The target is a bacterial secondary thiamine-phosphate synthase enzyme. Its site spans a largely nonpolar helical surface and the neighboring strands, which an 88-residue minibinder faces with its first and third helices.

Target sequence: MKLSEVSVRTGRRYEFVSITEEVRRAVARSGVREGVCVVSSSHTTAAVTVNEDYDPDVARDLTAASEALINALDVSFEHAEGNSDSHLLASLFGQSETLLVRDGELQLGRWQGVFLAEFDGPRDRTVRVAVLAG

Starting binder: SYVEYLQKGQRAMLKLLALVIKLKKSDDKKEGEQIVKDIFDYANASIKKYSGDPDLVSRIQLARFLVGQLFYKKFIKPEEDKNKNGHH

A model of the two together, with the target as the first chain:
Amino acid sequence: MKLSEVSVRTGRRYEFVSITEEVRRAVARSGVREGVCVVSSSHTTAAVTVNEDYDPDVARDLTAASEALINALDVSFEHAEGNSDSHLLASLFGQSETLLVRDGELQLGRWQGVFLAEFDGPRDRTVRVAVLAG
Amino acid sequence: SYVEYLQKGQRAMLKLLALVIKLKKSDDKKEGEQIVKDIFDYANASIKKYSGDPDLVSRIQLARFLVGQLFYKKFIKPEEDKNKNGHH
Repeated sequence: MKLSEVSVRTGRRYEFVSITEEVRRAVARSGVREGVCVVSSSHTTAAVTVNEDYDPDVARDLTAASEALINALDVSFEHAEGNSDSHLLASLFGQSETLLVRDGELQLGRWQGVFLAEFDGPRDRTVRVAVLAG
Repeated sequence: SYVEYLQKGQRAMLKLLALVIKLKKSDDKKEGEQIVKDIFDYANASIKKYSGDPDLVSRIQLARFLVGQLFYKKFIKPEEDKNKNGHH
């Protein structure tokens, strides 16, 4: 198993930051030809997701949809830190993605990328990349 | 493979979120009702199809709940608020 970290600085409360190239470099450095790449967040208020990384309107639409879902929620939150929306959204999108590695390359669709989804920014975030032969 | 199964489940979540964007953009209640039906049908089919991924199932169930709240706030609550104010 080859383990590395990607550091991400976010600038807004809700933000999708492409880490596609950082993950590709981690796969390339691993020397793994065939296997899996697990990309995970260590943070309860940020997620890792795969989405379109070509058209920036997609990231903006996901941000707007996330805001709309939270703003529609009619639930009193008891969390002392006041970021229950952030925990909910991170849970919704998920903490990790699992991707295939073939011929030494991360397998993504033609227009897809890997994102760190920030829901409680601005923050410094760490994303873990584990590449396993198999 | 199991990894390919997980990846297909991840893509199902993305399609579900795209329908949420469509619901957010709708201003017509009848259209919104149809979009919610489409979301719930897709969510229920996906829960059945991807039952081998309990984490994904839980996220789809959460999305389904949140969609219900979005529909309520957008199309139901404004009518209730008008009736509660007692004018007209």

All structures here are predicted, and every verdict on binding is computed from them rather than measured. Each round makes one or more swaps in the template, the best binder so far.

Suppose Met13 to Phe were present. Would predicted binding be poorer? No, better, and this variant becomes the template. On helix 1, methionine only grazes the target's Leu92, whereas phenylalanine rests against it. The broad ring probably covers that nonpolar side chain more fully.

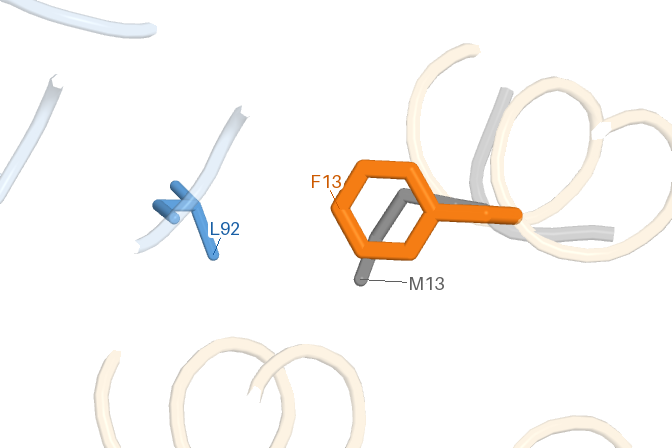
Met13 to Phe beside target Leu92, with the old side chain gray, the new one orange and target residues blue. The close-ups each come from a single predicted structure, whose polar contacts are dashed; a bond that most other predictions lack is treated as absent in the text.

Is Arg11 to Asp a predicted upgrade? No, more of a sidegrade, so the template stays. Arginine at this helix 1 position has no steady partner, and aspartate merely brushes the target's Gln112. Binder Lys24 gains contact with target Ala64, to no evident benefit.

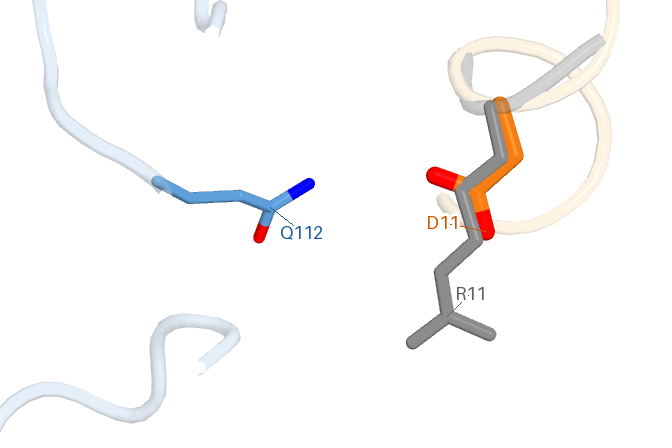
Arg11 to Asp beside target Gln112.

What is the expected affinity change for Phe65 to Ile? A large decrease. The helix 3 phenylalanine hardly reaches the target's Leu73, yet the variant cannot be placed reliably on the target. So slight a contact does not explain the loss.

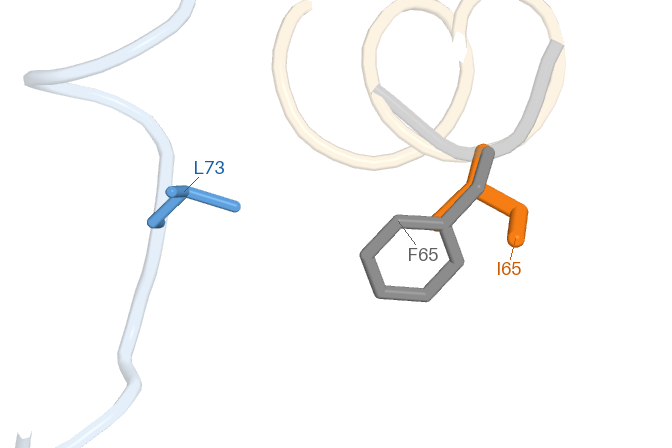
Phe65 to Ile beside target Leu73.

Suppose Lys73 to Asn were present. Would modelled binding be poorer? Yes, far poorer. From helix 3, lysine hydrogen-bonds to the backbone of target Asn71, lies against Asn71 and Ala72, and forms a salt bridge with Asp74. The variant has no trustworthy bound arrangement, perhaps because asparagine is too short to reach this patch.

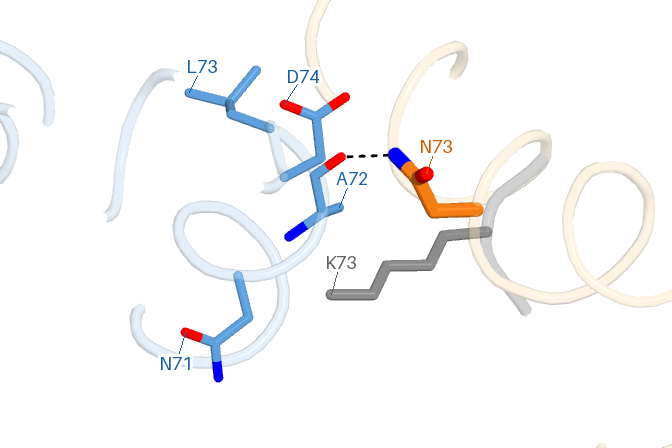
Lys73 to Asn near target Asn71, Ala72 and Asp74.

Is Leu70 to Met a predicted upgrade? No, a downgrade. Leucine on helix 3 nestles against the target's Ala68, Leu69 and Ala72, which methionine only skims. Among other shifts, binder Lys25 loses its salt bridge to target Asp61. Branched leucine seems to fit this surface better than a flexible chain.

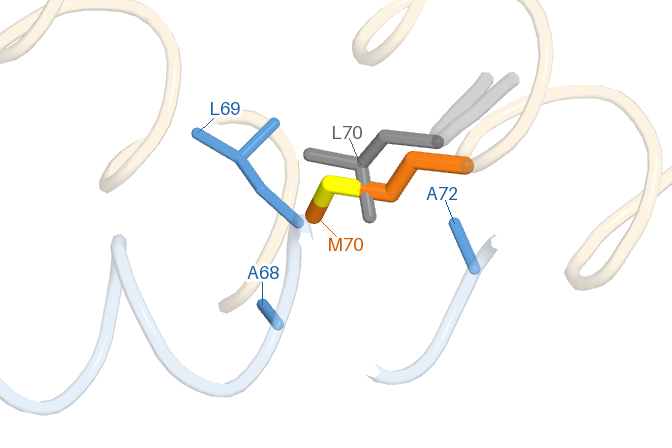
Leu70 to Met beside target Ala68, Leu69 and Ala72.

What is the expected affinity change for Val3 to Asp together with Arg59 to Trp? A large decrease, with no dependable model of the complex. In the template, Val3 on helix 1 meets target Thr98 and Leu100, while Arg59 on helix 3 hydrogen-bonds to the backbone of target Leu92 and Phe93. Both swaps change the chemistry sharply, and this round cannot divide the blame.

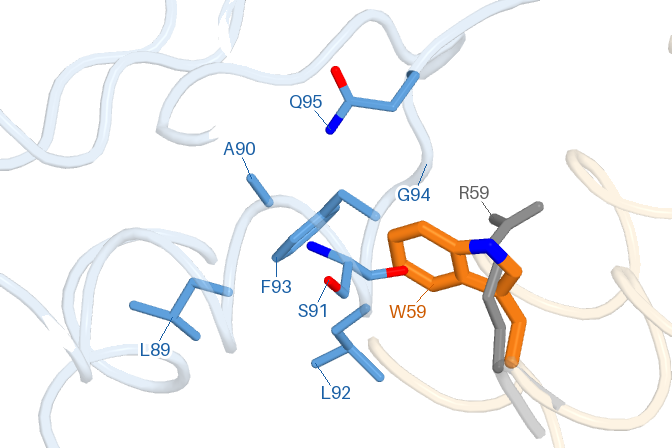
Arg59 to Trp, laid onto the template's pose, near target Leu92, Phe93 and Gly94.

Suppose Leu14 to Asn were present. Would predicted binding be poorer? No, far better, and the swap joins the template. Leucine on helix 1 simply leans on the target's Val50. Asparagine hydrogen-bonds to that residue's backbone and to neighboring Asn51, so its amide likely satisfies polar groups on the strand that a hydrocarbon cannot.

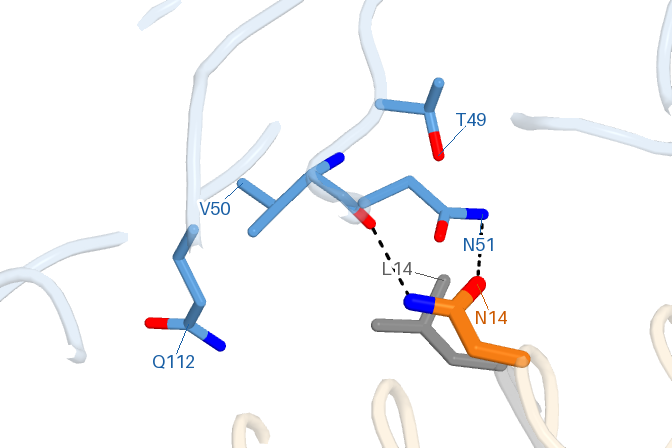
Leu14 to Asn near target Val50 and Asn51.

Is Val3 to Asp, on its own, a predicted upgrade? No, a steep downgrade. Valine contacts both Thr98 and Leu100 on a target strand, but aspartate keeps only Leu100. Binder Arg59 also trades its hydrogen bond to target Leu92 for packing against Phe93. Putting a charge against leucine is probably costly.

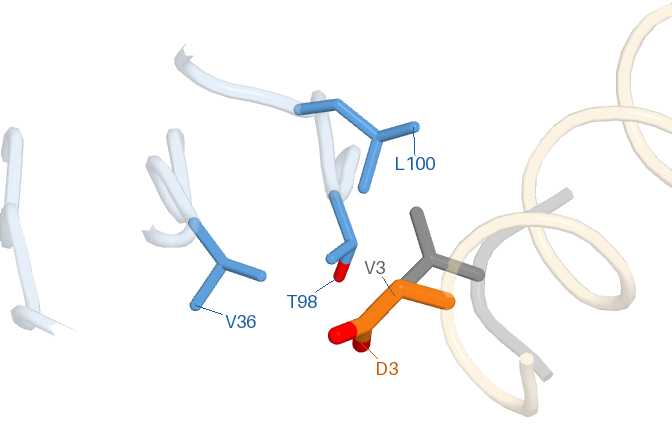
Val3 to Asp near target Val36, Thr98 and Leu100.

What is the expected affinity change for Ile21 to Tyr? A decrease. Isoleucine on helix 1 sits against the target's Asp61 and Leu62. Tyrosine hydrogen-bonds to Asp61 and exchanges Leu62 for Ala65, while binder Lys25 loses its salt bridge. The new bond apparently fails to repay the disturbance from the larger ring.

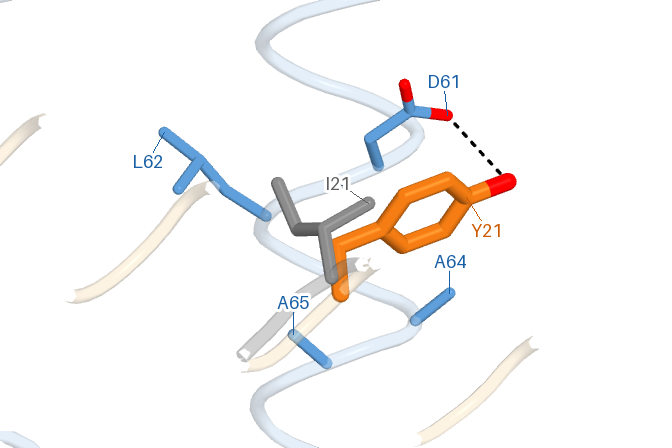
Ile21 to Tyr near target Asp61, Leu62 and Ala65.

Suppose Gln69 to Met were present. Would computed binding be poorer? No, about as good as before, and the template keeps glutamine. Both side chains reach from helix 3 to the target's Leu73, suggesting that their similar length matters more than their polarity.

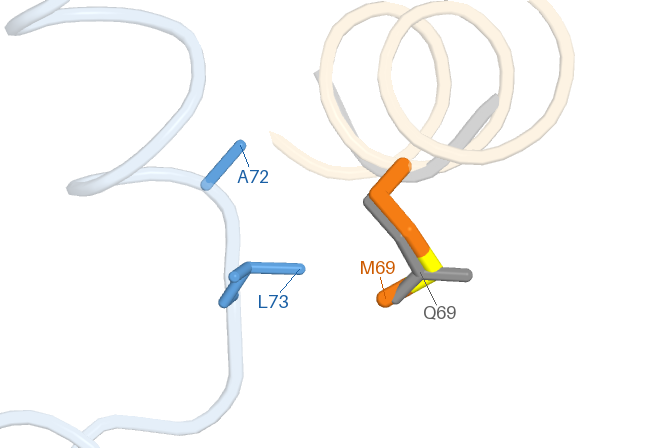
Gln69 to Met beside target Ala72 and Leu73.

Is Val3 to Arg a predicted upgrade? No, a major downgrade. Arginine touches target Val36 and Leu100 but gives up Thr98, and binder Gln10 loses its hydrogen bond to target Thr49. Since either charge fares badly here, the patch seems to prefer a compact nonpolar group.

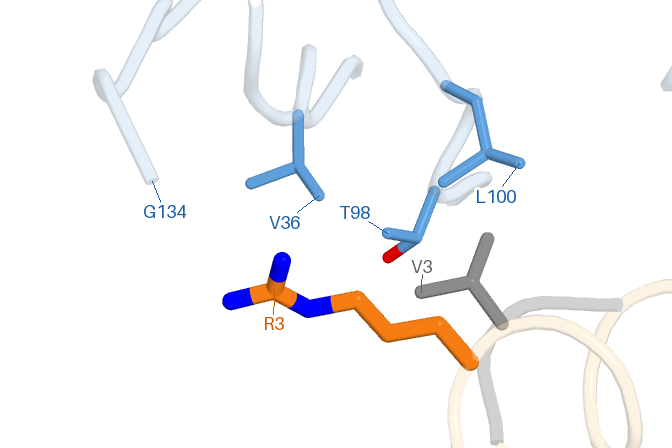
Val3 to Arg near target Val36, Thr98 and Leu100.

What is the expected affinity change for Arg11 to Asp with Lys24 to Val? An increase, and both enter the template. Asp11 now hydrogen-bonds to target Gln112, which arginine scarcely reaches. Further along helix 1, Val24 settles onto target Ala65 and Ala68, where lysine makes only glancing contact. Valine suits those small nonpolar residues, and Asp11 alone is neutral in its earlier round, but the template has changed since, so neither swap earns sole credit.

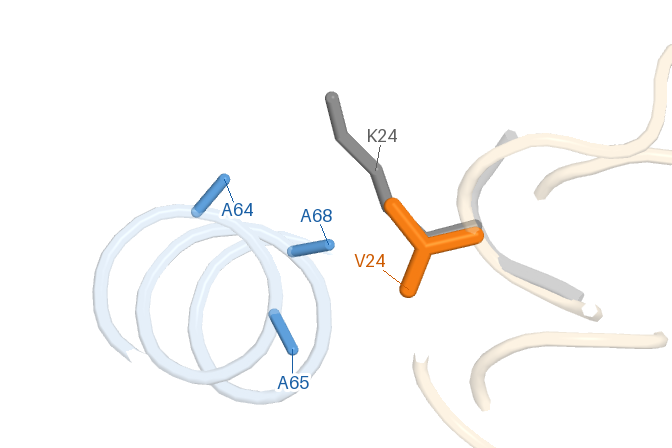
Lys24 to Val beside target Ala64, Ala65 and Ala68.

Suppose Gln7 to Phe and Ala63 to Gln were present. Would predicted binding be poorer? Yes, much poorer. Gln7 on helix 1 hydrogen-bonds to the backbone of target Leu100 and Gln107. Phenylalanine contacts target Leu99 and Gln112 but cannot make those bonds, and binder Asn14 loses its hold on target Asn51. Position 63, on helix 3, only grazes target Leu92 either way. This points toward position 7, though neither swap is tested alone.

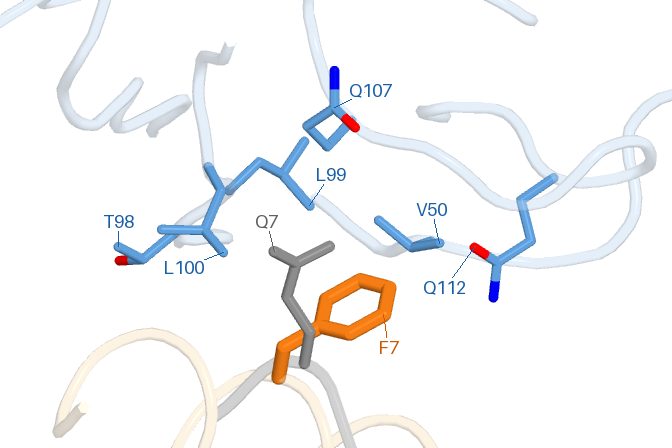
Gln7 to Phe near target Leu99, Leu100, Gln107 and Gln112.

Is Lys25 to Asn with Lys73 to Trp a predicted upgrade? No, more of a sidegrade, and neither is kept. Asn25 on helix 1 gives up the salt bridge to target Asp61. Trp73 loses the bond to target Asn71 but still lies against Ala72. Unlike asparagine at position 73, tryptophan may be large enough to cover this patch, although the paired swaps could offset each other.

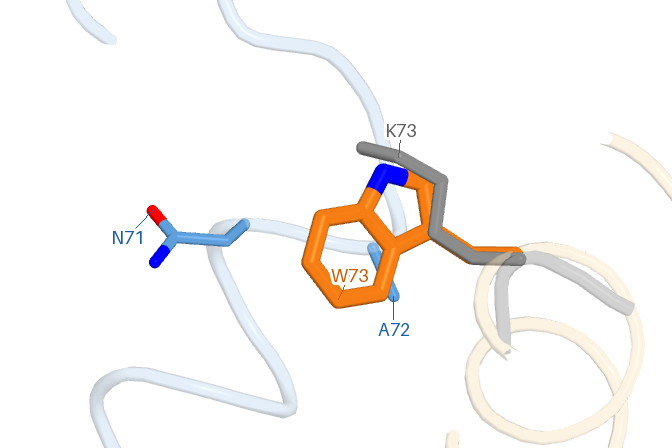
Lys73 to Trp beside target Asn71 and Ala72.

What is the expected affinity change for Val3 to Met with Leu62 to Phe? A decrease. Valine now contacts target Val36, Thr98, Leu99 and Leu100, whereas methionine keeps just Thr98 and Leu100, and binder Gln7 loses its bond to Leu100. On helix 3, Phe62 meets target Leu88 and Leu92 just as leucine does. Methionine may unseat the start of helix 1, but its effect is not isolated.

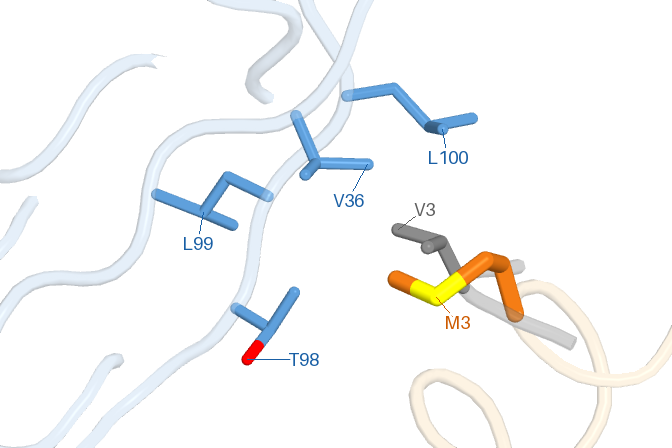
Val3 to Met near target Val36, Thr98, Leu99 and Leu100.

Suppose Val20 to Trp were present. Would modelled binding be poorer? Yes, poorer. Tryptophan on helix 1 retains valine's contact with target Leu69 and adds Leu92, but binder Leu70 loses its own contact with Leu69. The bulky ring may crowd out a well-fitted neighbor.

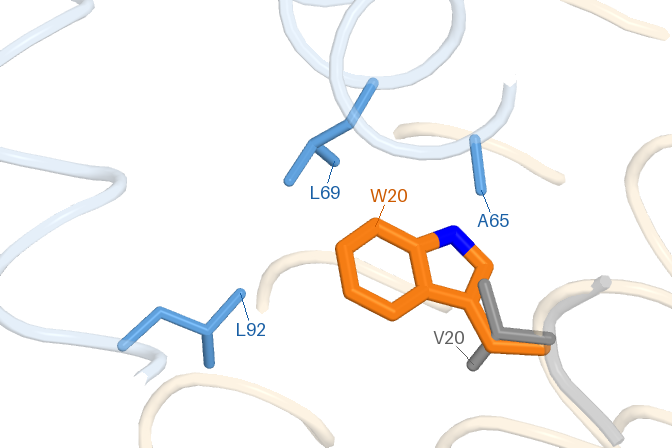
Val20 to Trp near target Ala65, Leu69 and Leu92.

The best design overall carries Arg11 to Asp, Met13 to Phe, Leu14 to Asn and Lys24 to Val. Its predicted binding is far better than that of the starting binder, and its interface is modelled with confidence.

Final binder: SYVEYLQKGQDAFNKLLALVIKLVKSDDKKEGEQIVKDIFDYANASIKKYSGDPDLVSRIQLARFLVGQLFYKKFIKPEEDKNKNGHH

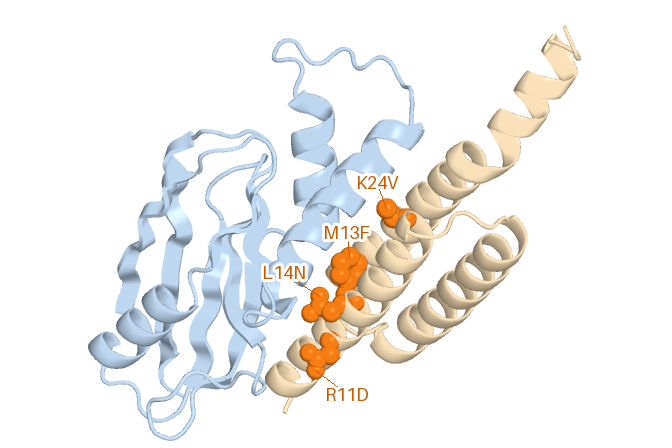
The whole final complex, with the target pale blue, the binder pale orange and side chains that differ from the start as orange spheres.

Along the target's strands, the predictions favor a compact nonpolar residue at binder position 3, followed by hydrogen-bonding side chains at 7, 10, 11 and 14, with the clearest support for Asn14. Against the target's helices, they favor nonpolar groups of fitting size: an aromatic ring at binder position 13 and branched side chains at 20, 21, 24 and 70. The binder's Leu17, Leu62 and Leu66 complete that surface, and its Arg59 bonds to target backbone, though none of these is varied alone. Binder Phe65 is worth keeping, position 73 appears to need reach, and position 69 accepts glutamine or methionine.

The predictions argue against charge at binder position 3, bulky rings at 20 or 21, methionine at 70, and nonpolar side chains where the target's strands offer backbone hydrogen bonds.